Q: How does an antibody grip a site that sets a charged loop beside a greasy helical patch? The target is a BON domain-containing protein from a Chloroflexota bacterium.

Target: MGDPPPVRGDLRPVSEPRPDYLPEAIREKLIHDPRVAEQDLRVEVRAHRVMLGGNVSSPQLKQRITEVAKELLPDYEVVNETTVVPAAEPDGEEPVS

Starting antibody Fv: VH: QVQLVQSGAEVKKPGASVKVSCKASGYTIDDYLMQWVRQAPGQGLEWMGEILPLFGDTEYTENFKDRVTMTRDTSTSTVYMELSSLRSEDTAVYYCARDGLDYDDGKRDMVWGQGTLVTVSS VL: DIQMTQSPSSLSASVGDRVTITCGASENINNKLNWYQQKPGKAPKLLIYGASNLKDGVPSRFSGSGSGTDFTLTISSLQPEDFATYYCQNYYSTPLTFGQGTKVEIK

Predicted complex (target, then binder):
């Protein structure tokens, strides 16, 4: 009375990769903070400086992300290099040719 | 120079708890994961878990998650591992180890503490 | 959990011999594998990371190879100071499991 043979384990990894470096840990904290609510962030860390990249929808959000990052990382210099790309309101007017 | 110095040997009775400290120097502990690994006499290495001191985030192996707590005090550059409900099988040398991944060049270095012998005996 | 299986559990070899130790992972670990050396009474020492990258300061007689699930540590010409126990460790996913170790004895 045996269980069926297992499926070969090499078809798909079951385990999730470990985030084994600081930029990913910081990114996870930032994107899950309700004040940020932004999934399109990149994080780099060099010599106690955190550089933030990606696109954000307003200058206010850019400022808020910087403030949250400084709270999380009080001993780091935070450099916010995100680009403000407004969630542009398409005017709906198209040129007529 | 990166260095990890652990607290001294402990003798405990079954059912007690032990808290081992790991004091770091030569780097900022906030920046690196700290693993805890134990080795029973004559046995192999057993990974217990890890902490990221910057946030205090932890991951524990299933075997220890109900009995282990890892904490840090960044002001003293120290990480702690506490193991509760001790039994004779917990007799081991307990090591802290810093995972030193340099993400610029992908080079890795591991710095180990000297180990702390915890003996659990009736 | 990822299981790491080392082989052999022990071996005896002479100074100058080529020694190989294998480590199998229960799933693909994307070459996130460490090799350690441990001498009696001492903490482990990292030799190789990323399956094949020699840590700075480790003698060039040590090398690592393999990919996916099958990995090998090689000592090209065994020296008296290489008497030790060797461990592989997965660092792809938690728990960061170790192999059971390979004791290398010098004849």
């Amino acid at each position: 009375m045996g269980d069926p043979p297992p499926v070969r384990g090499d078809l798909r990894p079951v385990s999730e990769p470990r985030p084994d470096y600081l930029p990913e840990a910081i990114r996870e904290k930032l994107i899950h903070d309700p004040r940020v609510a932004e999934q399109d962030l990149r994080v780099e860390v060099r010599a106690h400086r955190v550089m933030l990249g990606g696109n954000v929808s307003s200058p206010q959000l850019k400022q808020r992300i910087t403030e949250v990052a400084k709270e999380l990382l009080p001993d780091y210099e935070v450099v916010n290099e995100t680009t403000v790309v407004p969630a542009a309101e398409p005017d709906g007017e198209e040129p007529v040719s | 120079q990166v260095q990890l110095v652990q607290s001294g040997a402990e003798v405990k009775k079954p059912g007690a708890s032990v808290k081992v400290s790991c004091k770091a120097s030569g780097y900022t502990i906030d920046d690196y994961l700290m693993q805890w690994v134990r080795q029973a006499p004559g046995q192999g290495l057993e990974w217990m878990g890890e902490i990221l001191p910057l946030f205090g985030d932890t991951e524990y192996t299933e075997n220890f998650k109900d009995r282990v707590t890892m904490t840090r005090d960044t002001s003293t550059s120290t990480v702690y591992m506490e193991l509760s409900s001790l039994r004779s099988e917990d007799t081991a040398v307990y090591y802290c180890a810093r995972d030193g991944l340099d993400y610029d060049d992908g080079k890795r270095d591991m710095v180990w503490g000297q180990g702390t012998l915890v003996t659990v005996s009736s | 959990d990822i299981q790491m299986t080392q082989s052999p559990s022990s071996l005896s070899a002479s100074v100058g011999d080529r020694v190989t130790i294998t480590c199998g992972a229960s799933e693909n670990i994307n070459n996130k594998l460490n090799w350690y050396q441990q001498k009696p009474g001492k903490a482990p020492k990292l030799l190789i990371y990323g399956a094949s990258n020699l840590k700075d300061g480790v003698p060039s007689r040590f090398s690592g190879s393999g990919s996916g699930t099958d990995f090998t540590l090689t000592i090209s010409s065994l020296q008296p100071e290489d008497f030790a126990t060797y461990y592989c460790q997965n660092y792809y996913s938690t728990p960061l499991t170790f192999g059971q170790g390979t004791k290398v004895e010098i004849k």

A: Heavy-chain Glu50 and Asp99 form salt bridges with target Arg18 in the loop, while heavy-chain Phe55 and Tyr103 lie against the helices. Numbering runs sequentially along each chain. Nothing is measured in a lab: structures and outcomes alike are computed predictions.

Q: The first step takes heavy-chain Phe55 to Val and light-chain Glu27 to Trp. Does binding improve on the start, our working design?

A: No, predicted binding declines. Phe55 nestles among target Ile26, Lys29, Leu72 and Leu73, and Glu27 hydrogen-bonds to target Ser15. Valine's shorter reach or the missing carboxylate could be responsible, but the variant cannot be placed reliably.

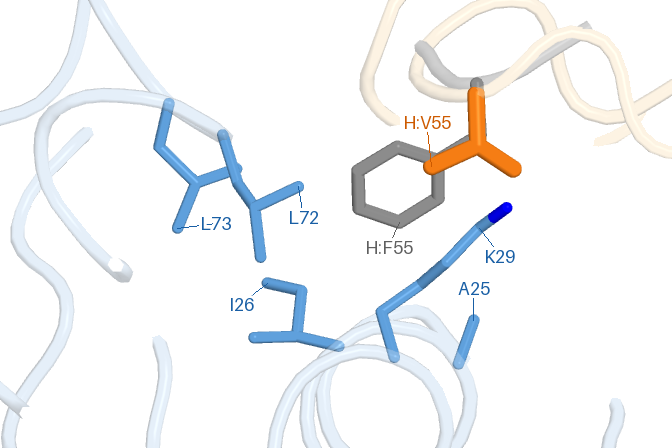
Heavy-chain Phe55 to Val, overlaid on the earlier pose near target Ile26, Lys29, Leu72 and Leu73, with the old side chain gray, the new orange and the target's residues blue. Throughout, dashed lines are the polar contacts of just the one model drawn; the description keeps to bonds found in a majority of the models.

Q: Is heavy-chain Thr28 to Ser, with heavy-chain Asp105 to Thr, an improvement?

A: No, it is predicted to be neither better nor worse. Thr28 only grazes target His48, and Ser28 has no lasting contact. Position 105 has none before or after.

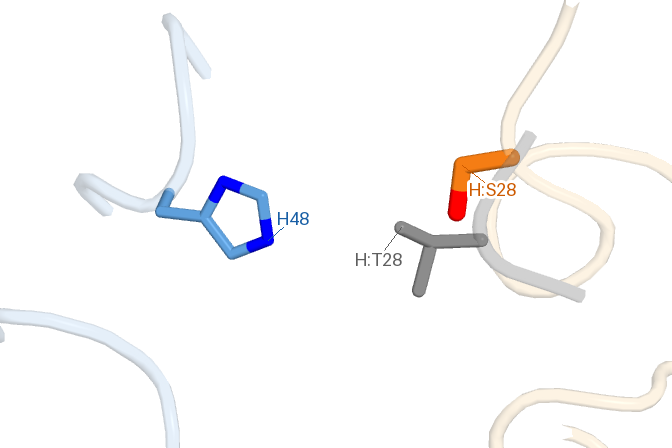
Heavy-chain Thr28 to Ser, beside target His48.

Q: With heavy-chain Leu54 to Phe and Phe55 to Asp, does the antibody bind less well?

A: Yes, less well in the prediction. Both original residues touch target Leu73. The new pose is uncertain, but a carboxylate plausibly suits this largely hydrophobic patch poorly.

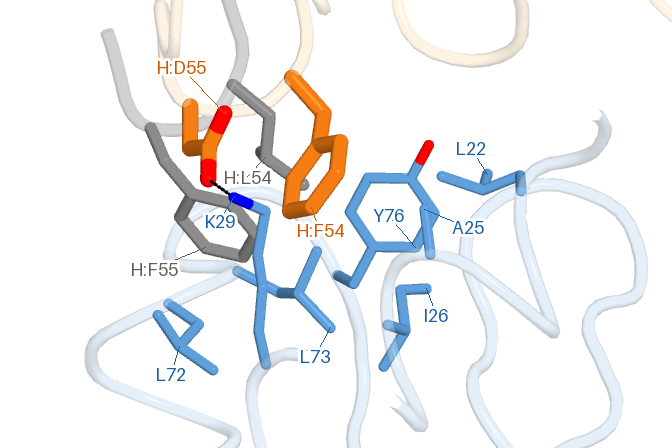
Heavy-chain Leu54 to Phe and Phe55 to Asp, near target Ile26, Lys29, Leu72 and Leu73.

Q: Do heavy-chain Leu33 to Phe and light-chain Thr94 to Asp improve binding?

A: No, predicted binding is on a par. Phe33 keeps leucine's contact with target Asp20 and adds Arg18 and Pro19, while Asp94 adds a salt bridge to that arginine. The cost of stripping water from the charges may offset the gain.

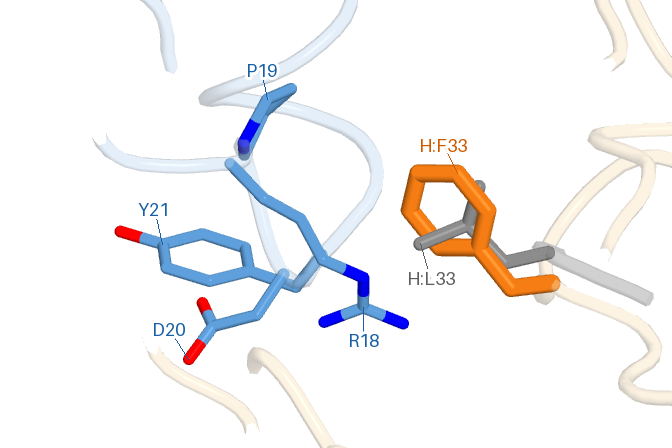
Heavy-chain Leu33 to Phe, beside target Arg18, Pro19, Asp20 and Tyr21.

Q: Is heavy-chain Tyr103 to Leu, with light-chain Lys32 to Phe, an improvement?

A: No, a large predicted regression, with no dependable pose. Tyr103 rests on target Tyr21 and Pro23, whereas Lys32 merely brushes target Asp20. Losing the tyrosine seems the likelier cause, though neither edit is isolated.

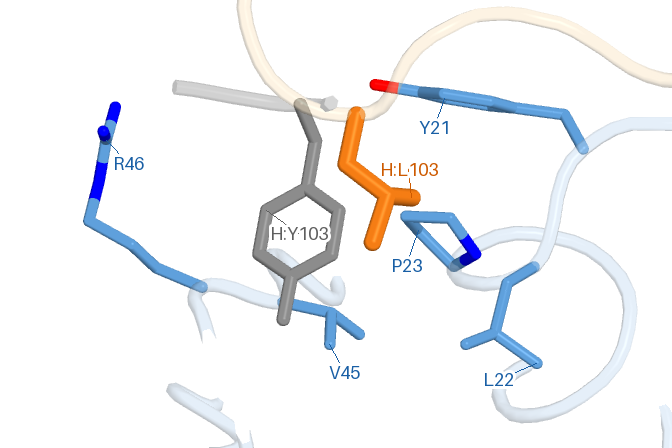
Heavy-chain Tyr103 to Leu, near target Tyr21, Leu22 and Pro23.

Q: Do light-chain Tyr92 to Trp and Thr94 to Ile weaken binding?

A: No, the variant is expected to bind just as well. Trp92 preserves the packing against target Pro17 and the backbone hydrogen bond to target Arg18, and Ile94 leans on that arginine as threonine does.

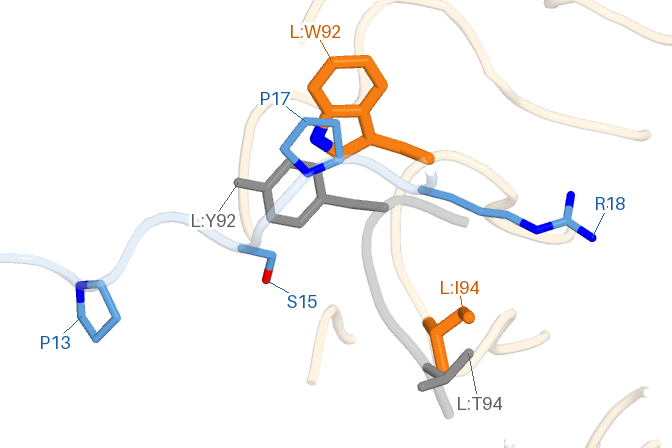
Light-chain Tyr92 to Trp and Thr94 to Ile, near target Pro17 and Arg18.

Q: Does binding improve with heavy-chain Leu101 to Ser and light-chain Lys55 to Glu?

A: No, computed binding stays level. Serine gives up leucine's contacts with target Asp20 and Tyr21, which therefore look dispensable. Light-chain position 55 engages the target in neither form.

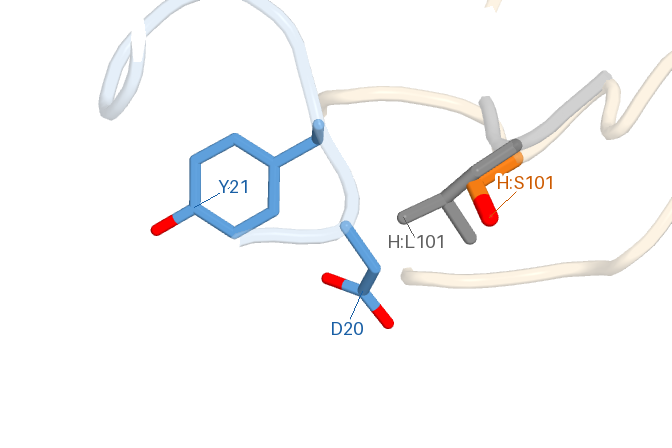
Heavy-chain Leu101 to Ser, beside target Asp20 and Tyr21.

Q: Is heavy-chain Asp30 to Asn, with light-chain Tyr91 to Met, an improvement?

A: Yes, a predicted improvement, and both edits enter the working design. Asp30 sits near target Asp75, so a neutral amide may relieve repulsion without making a firm contact. Tyr91 skims target Arg18 and Asp20, and Met91 only the arginine. Credit stays with the pair, which gains even though heavy-chain Asp104 loses its salt bridge to target Arg46.

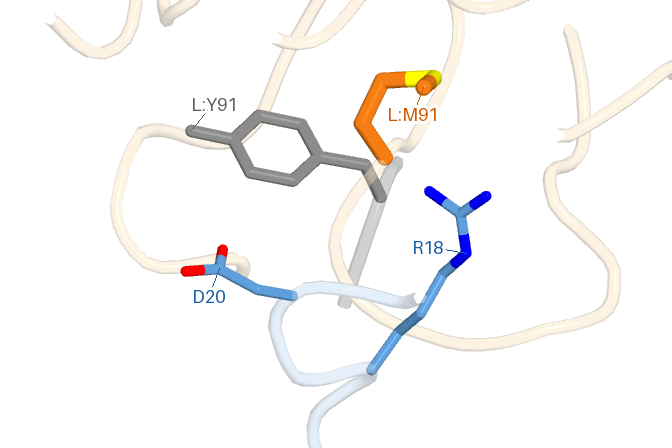
Light-chain Tyr91 to Met, beside target Arg18 and Asp20.

Q: With heavy-chain Asp31 to Ser and Phe55 to Tyr, does it bind less well than this new working design?

A: Yes, far less well by prediction. Asp31 hydrogen-bonds to target Tyr76, and Phe55 fits against target Ala25, Ile26, Lys29 and Leu73. An added hydroxyl may be hard to bury there, but no trustworthy pose confirms this.

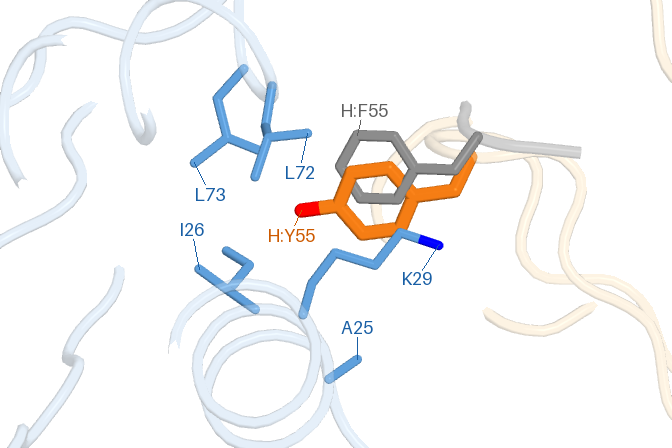
Heavy-chain Phe55 to Tyr, near target Ala25, Ile26, Lys29 and Leu73.

Q: Does heavy-chain Asp31 to Ser improve binding when paired with light-chain Glu27 to Arg?

A: No, modelled binding declines. Ser31 still hydrogen-bonds to target Tyr76, but Arg27 lets go of target Ser15, and other light-chain contacts with target Ser15 and Glu16 disappear. Either edit could contribute.

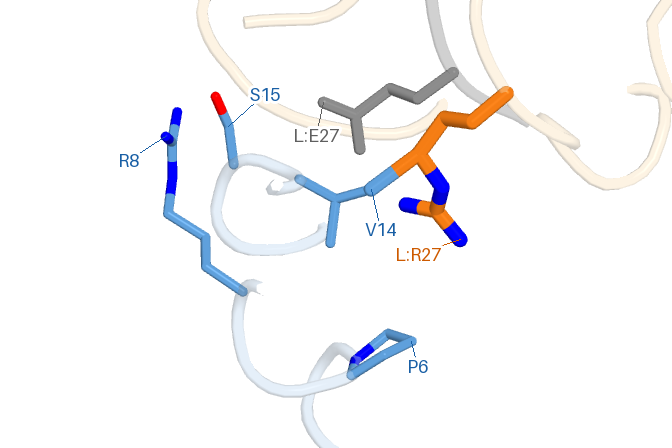
Light-chain Glu27 to Arg, near target Arg8, Val14 and Ser15.

Q: Are heavy-chain Asp31 to Pro and Tyr103 to Gln an improvement?

A: No, a predicted regression. Proline forfeits the hydrogen bond to target Tyr76. Tyr103 spans target Asp20 through Pro23 and bonds to the Leu22 backbone, whereas glutamine retains only Pro23. Both losses plausibly matter.

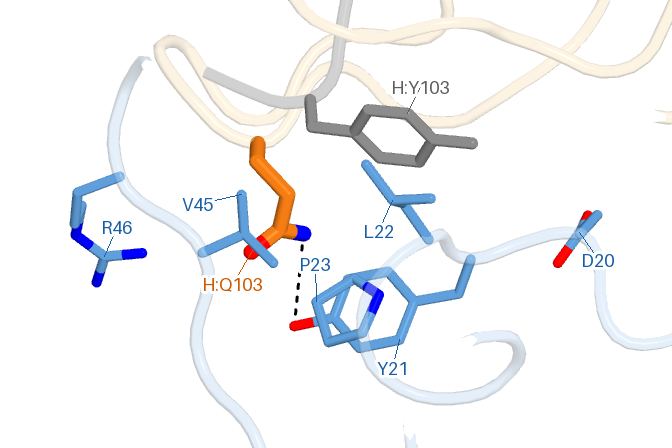
Heavy-chain Tyr103 to Gln, near target Asp20, Tyr21, Leu22 and Pro23.

Q: Do heavy-chain Leu52 to Ala and Asp104 to Gln weaken binding?

A: No, predicted binding is better, and both are carried forward. Ala52 touches target Tyr21, as Leu52 does by this step, and heavy-chain Pro53 and Asn30 now engage that tyrosine too, the latter through a backbone hydrogen bond. The smaller side chain may let the ring settle in. Gln104 trades contact with target Arg46 for a faint touch on Ala47, and its share is unknown. Heavy-chain Asp57 loses its salt bridge to target Lys29.

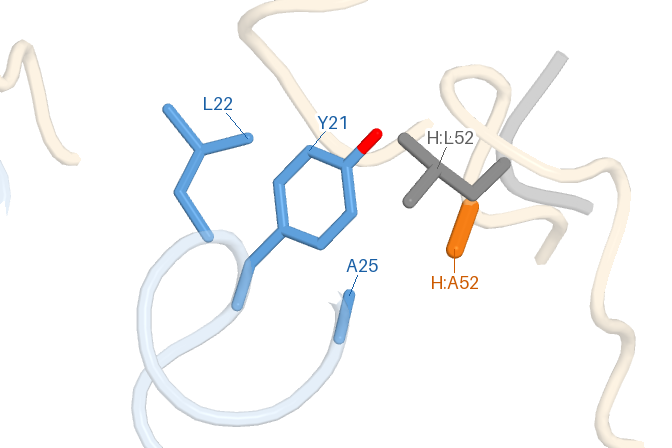
Heavy-chain Leu52 to Ala, near target Tyr21, Leu22 and Ala25.

Q: Does binding improve with heavy-chain Asp31 to Glu and light-chain Tyr92 to Val?

A: No, predicted binding falls sharply, leaving the pose unresolved. Asp31 hydrogen-bonds to target His48 and Tyr76, and Tyr92 covers target Pro17. Glutamate may be too long for those bonds, or valine too small to cover the proline.

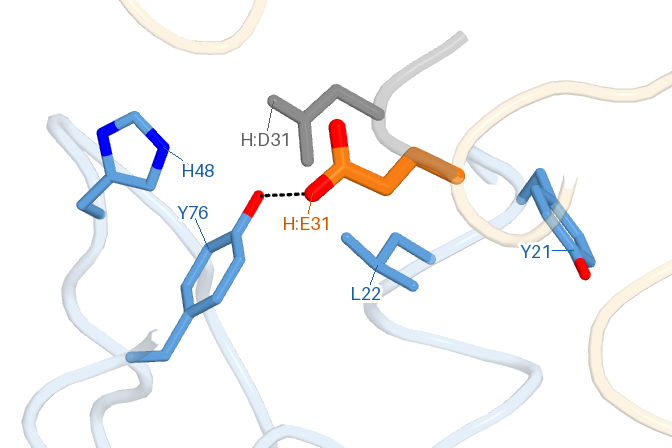
Heavy-chain Asp31 to Glu, near target His48 and Tyr76.

Q: Is heavy-chain Tyr32 to Met, with light-chain Glu27 to His, an improvement?

A: No, modelled binding is neither better nor worse. Position 32 just grazes target Tyr21 either way. His27 drops the hydrogen bonds to target Ser15, so losing those may not by itself explain the earlier declines involving Glu27.

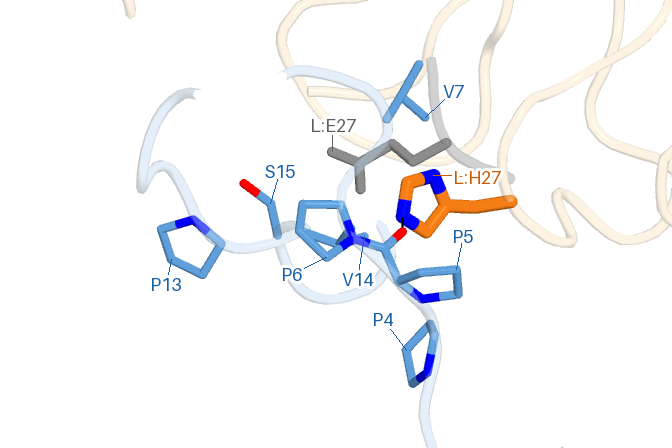
Light-chain Glu27 to His, near target Pro13, Val14 and Ser15.

Q: With light-chain Met91 back to Tyr and Thr94 to Asn, does it bind less well?

A: No, it is predicted to bind better, and both edits stay. Asn94 hydrogen-bonds to target Arg18 where threonine simply rests against it, while position 91 remains marginal. That points to the amide's geometry, since the Asp94 and Ile94 variants bring no gain, though the reversion may contribute.

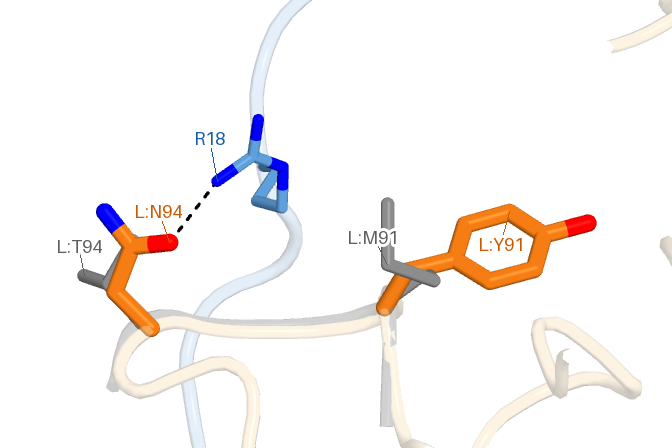
Light-chain Thr94 to Asn and Met91 to Tyr, beside target Arg18.

Q: Which design comes out best overall?

A: This last one, predicted to bind far better than the start, with a confidently modelled interface. It carries heavy-chain Asp30 to Asn, Leu52 to Ala and Asp104 to Gln, plus light-chain Thr94 to Asn.

Final sequence: VH: QVQLVQSGAEVKKPGASVKVSCKASGYTINDYLMQWVRQAPGQGLEWMGEIAPLFGDTEYTENFKDRVTMTRDTSTSTVYMELSSLRSEDTAVYYCARDGLDYQDGKRDMVWGQGTLVTVSS VL: DIQMTQSPSSLSASVGDRVTITCGASENINNKLNWYQQKPGKAPKLLIYGASNLKDGVPSRFSGSGSGTDFTLTISSLQPEDFATYYCQNYYSNPLTFGQGTKVEIK

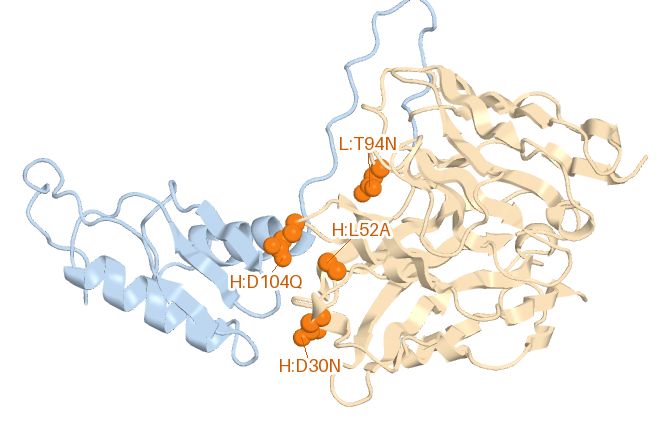
The final complex, with the target pale blue, the binder pale orange and side chains that differ from the start as orange spheres.

Q: What does this target want from a binder?

A: The predictions favor surrounding target Arg18 with acids at heavy-chain 50 and 99, an amide at light-chain 94 and leucine at light-chain 96, with an aromatic ring at light-chain 92 over target Pro17. On the helices, they favor heavy-chain Leu54 and Phe55 against the hydrophobic patch, heavy-chain Tyr103 along target Asp20 to Pro23, and a small residue at heavy-chain 52 beside target Tyr21. Nearby, they prefer a neutral heavy-chain 30 and the short acid of heavy-chain Asp31 facing target His48 and Tyr76.

Because the edits come in pairs, these preferences are inferences. They argue against an acid near target Asp75 and, most consistently, against replacing heavy-chain Asp31, Phe55 or Tyr103, where even the variants carrying the conservative Glu31 or Tyr55 fare badly.